The target was the bacterial [ribosomal protein bS18]-alanine N-acetyltransferase.

Target sequence: MMRFEGLSIKKMDVHDLDEVLKMESSSSVPWSKKMFIEEMQNPLAHCFVINMKEGPGGRVIGFICFRNVGEESELLKICVHPQYRQKGIGKRLMRFYTEFCKSKKIKAFYLEVDASNRAAVHLYQSFSYEPLAIRKKFYHGRSDALLMVRKA

Starting minibinder sequence: MKRYPSFGGDPELRKLLQKVWPEVAKVIEELPISEELRNKLIQEGQRAGNRALFILESELEENPEDAQEKIDQVIEAVLELKKKL

Here is the predicted structure of the unmutated complex.
Amino acid sequence: MMRFEGLSIKKMDVHDLDEVLKMESSSSVPWSKKMFIEEMQNPLAHCFVINMKEGPGGRVIGFICFRNVGEESELLKICVHPQYRQKGIGKRLMRFYTEFCKSKKIKAFYLEVDASNRAAVHLYQSFSYEPLAIRKKFYHGRSDALLMVRKA
Amino acid sequence: MKRYPSFGGDPELRKLLQKVWPEVAKVIEELPISEELRNKLIQEGQRAGNRALFILESELEENPEDAQEKIDQVIEAVLELKKKL
């Protein structure tokens, strides 16, 4: 399978935000447009979109936002458009992220995730993330919040 | 048991928490917790206050009630500051 058939990852810009916000609206902790703009202006933050070249002008089908401070990175958002889930897009974004950070000599990666999101937890475990701490029944008294870490 | 939003998921809360972290650290230093946990929280908090609070709340089942009450007060103060901003 050709890796470049219709897929590209680029730095998020303001023209992506309408599509980003549509995807973000289903998040348990959605960011506002103002929050995305402020994050994109933060020099420690890195926001990227993944586009599918399908139809006129292409389409944003996912995004990832993270912060690097010193030798540590924290993944703040990763989202895949519902119609493109389970097609390896999340894995593609995570591969990009870990490779980007390797070039910046990041030694530790952190994230928070809802434990009931089994697809996401499985994805992170496949990238060598492990649970570091748990807040039980954090989400609406039903599911746990996980703090996960990947070293080196 | 009170449930607070994830400080790591909100850029404004994360920034505010890191700004007020010295005051939060003073509360953590007074908590009746193990020296090992205290040192871990202080080290983590200097880099990421949201991680330190996450770890502390994860360990709260093992902490005395007074420790829980003190940390709840600090977290509520941080959240009130956000509402006023």

All structures and all gains or losses in binding described here were predicted by computation, and none was checked experimentally.

The first step combined G9Q and K15N in the binder. Gly9, in a loop, hydrogen-bonded through its backbone to target Trp31, while Lys15, in helix 1, had no steady partner. The pair ranked far better than the start and became the current lead. Gln9 kept the backbone bond, rested against target Val29 and Glu112 and hydrogen-bonded to Tyr139, and Asn15 hydrogen-bonded to target Arg67. Binder Arg51 and Glu61 also gained salt bridges to target Glu74 and Arg135, respectively. Filling space at position 9 and removing a positive charge near Arg67 may both have helped, but their effects could not be separated.

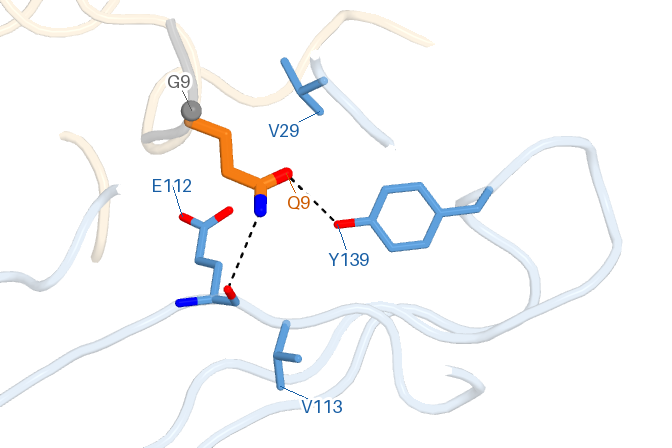
G9Q, with the old side chain in gray, the new one in orange, and target Val29, Glu112, Val113 and Tyr139 in blue. Dashes in these pictures mark polar contacts in a single prediction; a bond that most other predictions lack is treated as absent in the text.

E57I replaced a glutamate in binder helix 3 that lay against target Arg135 and formed a salt bridge with it. The substitution was predicted to be tolerated, with no gain, and was not kept. Ile57 still touched Arg135, while binder Arg3 moved away from that arginine and lost its hydrogen bond to the backbone of target Lys136. The salt bridge appeared dispensable.

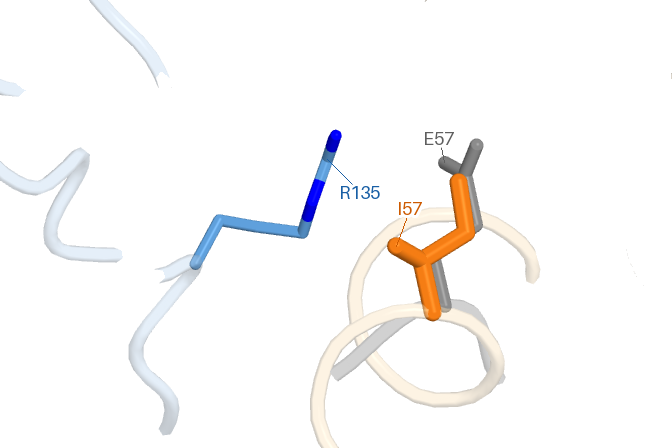
E57I beside target Arg135.

The next step paired Q9G, removing the side chain that reached target Val29, Glu112 and Tyr139, with R47E in helix 2, where the arginine had packed and paired with target Glu72. This variant came out far behind in the prediction and was dropped. Gly9 retained only the backbone bond to target Trp31, and Glu47 put a negative charge beside Glu72. Lost contacts, repulsion or both could have been responsible.

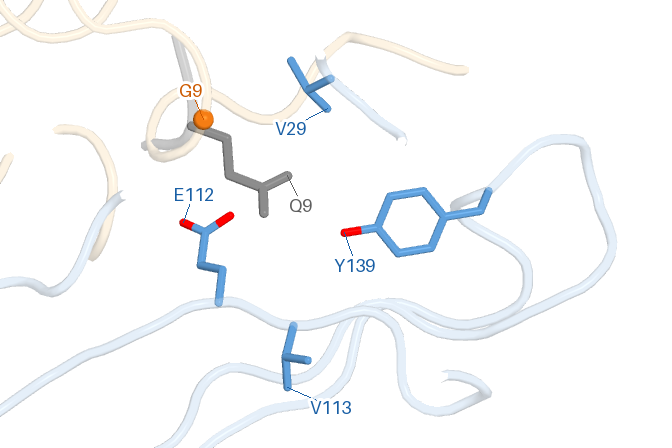
Q9G with target Val29, Glu112, Val113 and Tyr139.

E62K reversed the charge of a helix 3 residue that only grazed target Lys136. It ranked better and was carried into the current lead. Lys62 made no lasting contact with the target, so the contacts did not explain the gain.

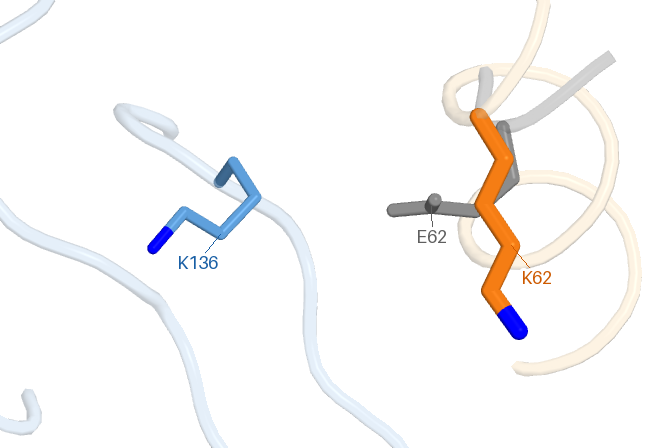
E62K near target Lys136.

In the same helix, S58L replaced a serine that hydrogen-bonded to the backbone of target Ile134. The substitution was predicted to be severely damaging, and Ser58 stayed. The variant could not be placed reliably on the target. Leucine has no hydroxyl to offer, and it was probably too bulky for a spot so near the target's main chain.

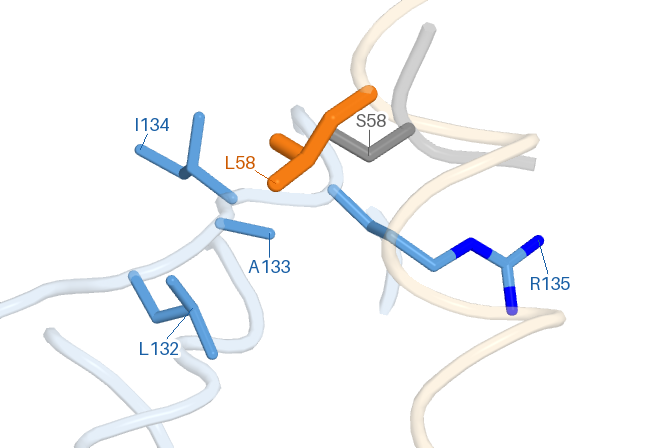
S58L laid onto the current lead's pose, with target Leu132, Ala133, Ile134 and Arg135.

G8S added a side chain to a loop glycine that had only brushed target Leu76 and Glu112. The variant ranked worse and was set aside. Ser8 hydrogen-bonded to Glu112, but binder Ser6 lost its own bond to that residue and Gln9 no longer packed against it. Binder Glu61 gained a bond to the backbone of target Lys136. The new serine seemed to compete with its loop neighbours for one partner.

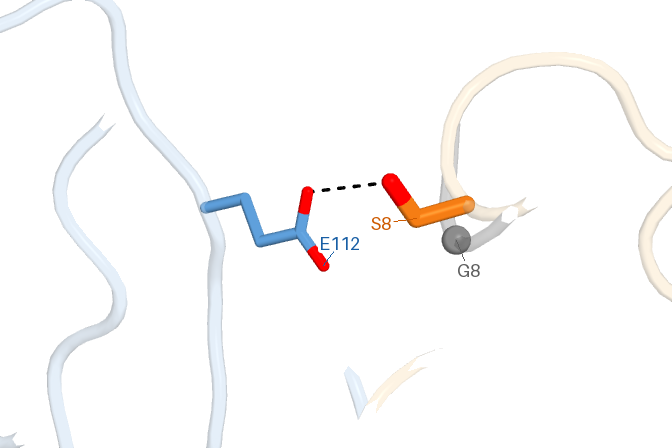
G8S next to target Glu112.

F54E and E57D were made together in helix 3. Phe54 had nestled among target Glu112, Ala133, Ile134, Arg135, Ala145, Leu146 and Leu147, all on strands, and Glu57 had paired with Arg135. The prediction put this variant far behind the current lead, which stood. No trustworthy model of the complex emerged. Putting a carboxylate into a largely nonpolar pocket beside Glu112 was a plausible cause, although the shorter acid at position 57 may have contributed.

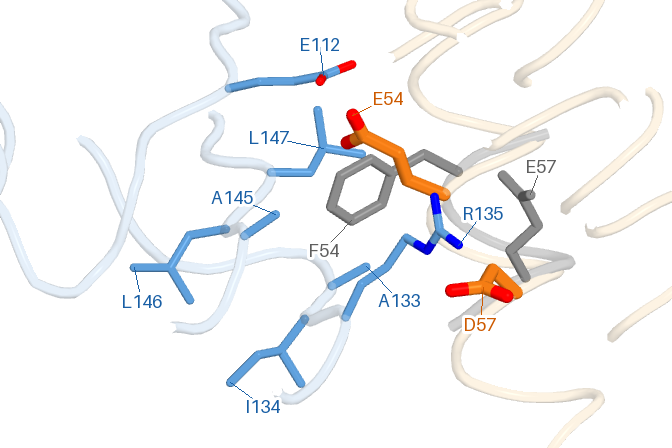
F54E and E57D laid onto the current lead's pose, with target Glu112, Ala133 to Arg135 and Ala145 to Leu147.

Y4F took the hydroxyl off a loop tyrosine in marginal contact with target Arg135 and Phe138. It was predicted to be advantageous and joined G9Q, K15N and E62K in the current lead. The Phe4 backbone hydrogen-bonded to Arg135. Binder Arg3 gained contact with Phe138 and a bond to the backbone of target Lys137, and Gln9 bonded to the backbone of target Glu112. In exchange, binder Ser6 lost its bond to Glu112, Glu57 its packing on Arg135, and Glu61 its salt bridge. The benefit probably came from the loop settling differently, more than from the ring's own contacts.

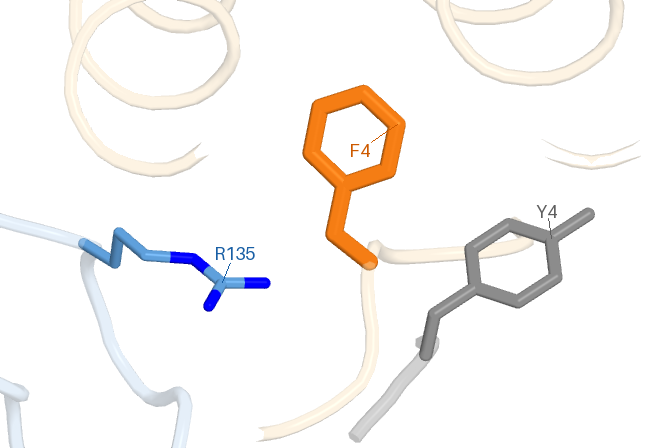
Y4F beside target Arg135.

F54L put a smaller hydrophobic side chain into the strand pocket that Phe54 had filled. It ranked far worse and was not adopted. Leu54 still reached target Glu112, Ala133, Arg135 and Leu147, but not Ile134, Ala145 or Leu146, and binder Ile55 lost touch with Leu147. Nonpolar character alone was apparently insufficient without the ring's size and shape.

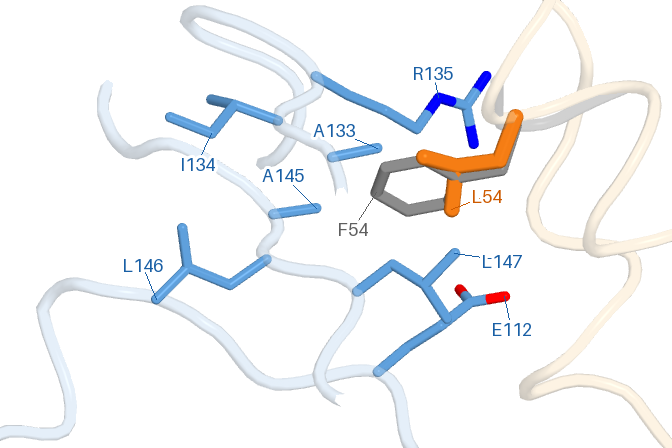
F54L among target Glu112, Ala133 to Arg135 and Ala145 to Leu147.

Another step joined S6Y, at a loop serine resting on target Phe138, with E57Q, at the glutamate bridged to target Arg135. The pair came out far behind in the prediction and was discarded. Tyr6 touched target Val29 and Phe138, while binder Gln9 lost its packing on target Val29 and Glu112, and binder Arg3 lost Phe138. Gln57 lay against Arg135 without a salt bridge. Since E57I had been tolerated, crowding by the tyrosine was the likelier cause, though it was not tested alone.

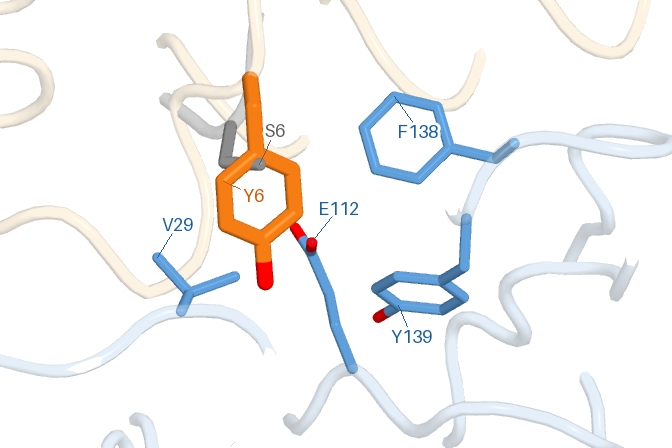
S6Y with target Val29, Glu112, Phe138 and Tyr139.

F4W enlarged the loop residue whose backbone bonded to target Arg135. This substitution was predicted to be damaging, so Phe4 remained. Trp4 kept the bond, and binder Ser6 regained its bond to target Glu112. These contacts did not account for the decline, though the larger ring may have suited the loop less well.

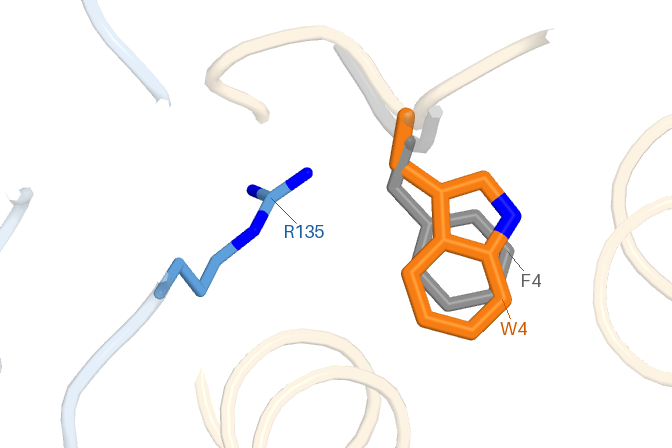
F4W beside target Arg135.

N15D placed an acid in helix 1, where the asparagine had hydrogen-bonded to target Arg67. The variant ranked about level, leaving the current lead unchanged. Asp15 formed a salt bridge with Arg67. Either short polar residue seemed adequate, perhaps because the cost of stripping water from a charge offset the extra attraction.

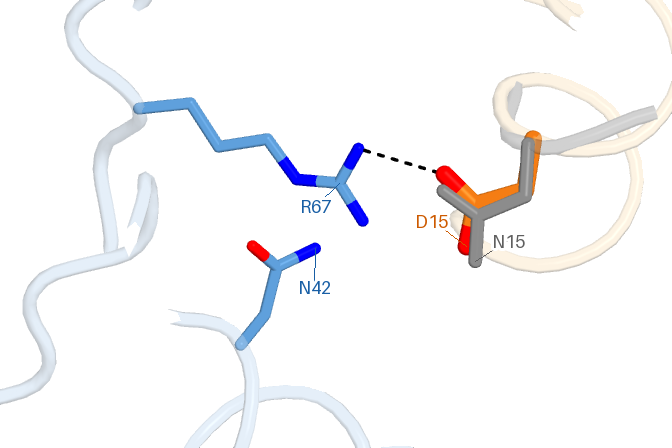
N15D with target Asn42 and Arg67.

F54W brought a larger aromatic ring to the pocket where Phe54 reached from target Glu112 to Leu147. The prediction placed it far behind, and phenylalanine was retained. Trp54 touched all the same residues and added a hydrogen bond to Glu112, but binder Ile55 came off Leu147. The indole may have been too large to let helix 3 sit closely.

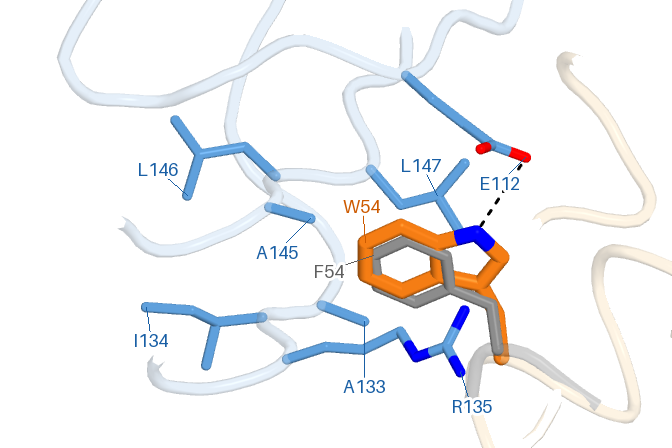
F54W among target Glu112, Ala133 to Arg135 and Ala145 to Leu147.

E12D shortened a helix 1 glutamate that leaned on target Met35 and lay near the like charge of target Glu38. The ranking hardly moved, and Glu12 was kept. Asp12 lost Met35 while staying near Glu38, which suggested that this bit of packing mattered little.

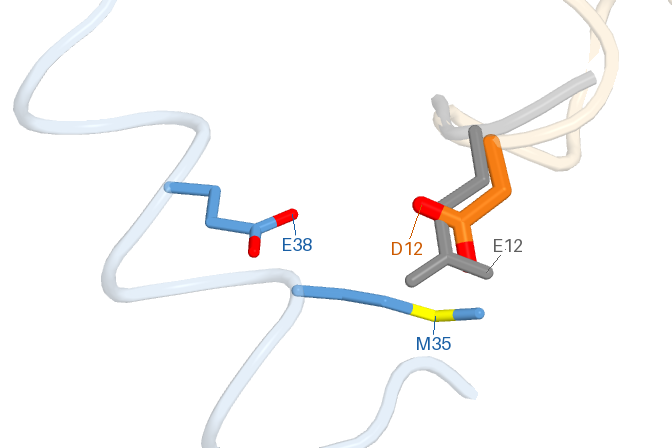
E12D with target Met35 and Glu38.

S6K put a long, charged side chain in place of the loop serine touching target Phe138. It ranked worse and was not carried forward. Lys6 reached target Val29 as well as Phe138, and binder Glu57 regained packing on target Arg135, but Gln9 lost both its packing and its hydrogen bond with target Glu112. As with tyrosine, a larger residue here appeared to unseat Gln9.

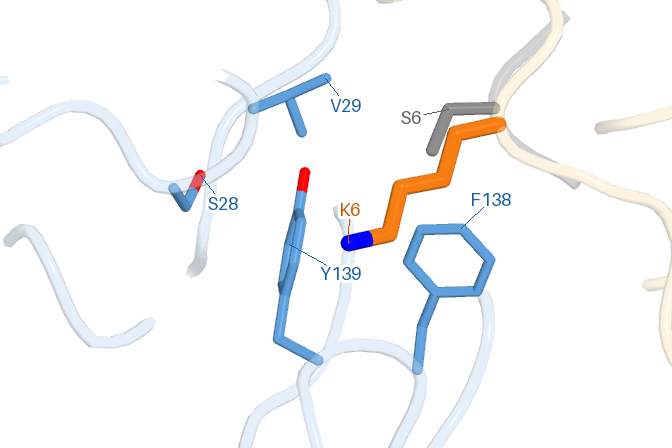
S6K with target Ser28, Val29, Phe138 and Tyr139.

R47M and N50H changed two binder residues facing acids on a target strand: Arg47 had formed a salt bridge with Glu72, and Asn50, in helix 3, a hydrogen bond with Glu74. Together they were predicted to be tolerated but did not displace the current lead. Met47 lay against target Val69 and Glu72, and His50 both bonded to and packed against Glu74. Added packing may have made up for the lost salt bridge.

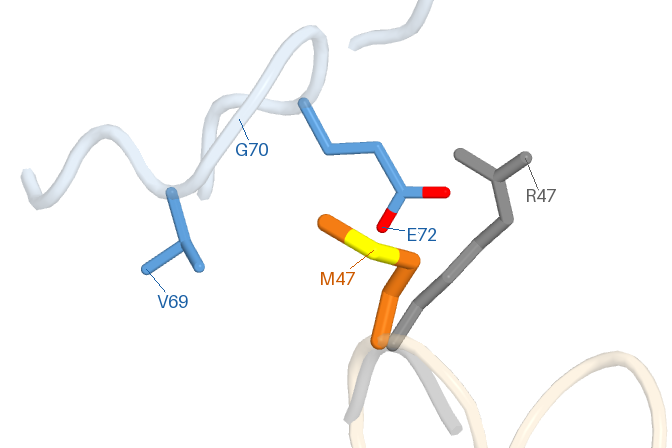
R47M with target Val69, Gly70 and Glu72.

F4L removed the ring from the loop residue whose main chain bonded to target Arg135. It came out about even in the prediction, and Phe4 stayed. Leu4 made the same bond. The position seemed to need no aromatic ring, with leucine and phenylalanine both suiting it better than the larger, more polar tyrosine and tryptophan.

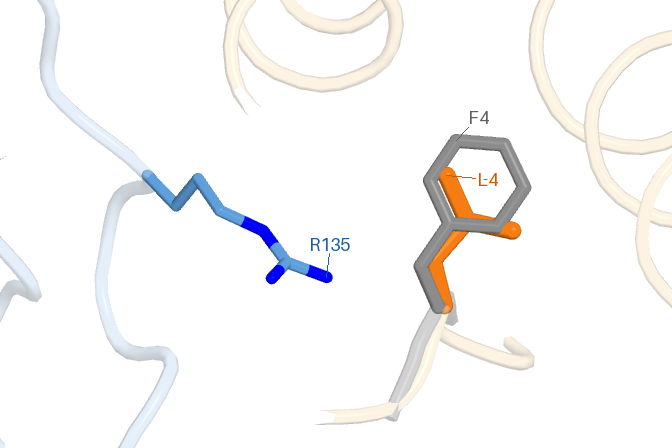
F4L beside target Arg135.

The best design overall carried G9Q, K15N, E62K and Y4F. It ranked far better than the start, and its interface was predicted with confidence.

Final sequence: MKRFPSFGQDPELRNLLQKVWPEVAKVIEELPISEELRNKLIQEGQRAGNRALFILESELEKNPEDAQEKIDQVIEAVLELKKKL

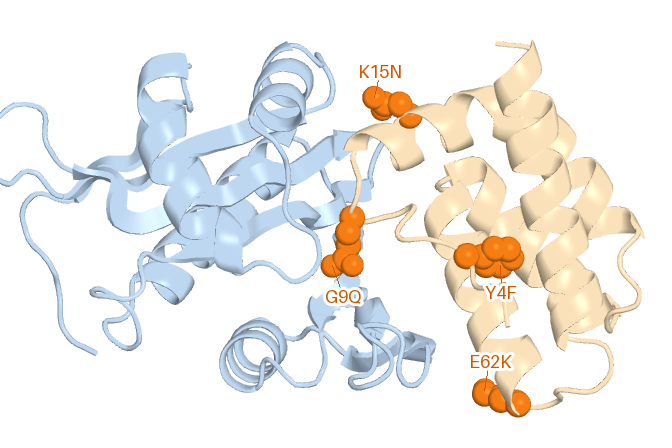
The final complex, with the target in pale blue, the binder in pale orange and the side chains that differ from the start as orange spheres.

In binder helix 3, the predictions favored phenylalanine at position 54, in the pocket on the target's strands, over both leucine and tryptophan, and a small hydrogen-bonding serine at 58 against the backbone of target Ile134. In the binder's loop they favored phenylalanine or leucine at 4, serine at 6 and glycine at 8, apparently leaving Gln9 room to reach target Val29, Glu112 and Tyr139. Asparagine or aspartate at 15 suited target Arg67, and lysine was preferred to glutamate at 62 for no evident reason. Binder positions 12 and 57, and 47 and 50 as a pair, allowed some variation. The changes to avoid were resizing Phe54, adding bulk at 6, 8 or 58, and tryptophan at 4. On the evidence of paired substitutions only, the predictions also disfavored glycine at 9 and glutamate at 47 or 54, where it would face target Glu72 or Glu112.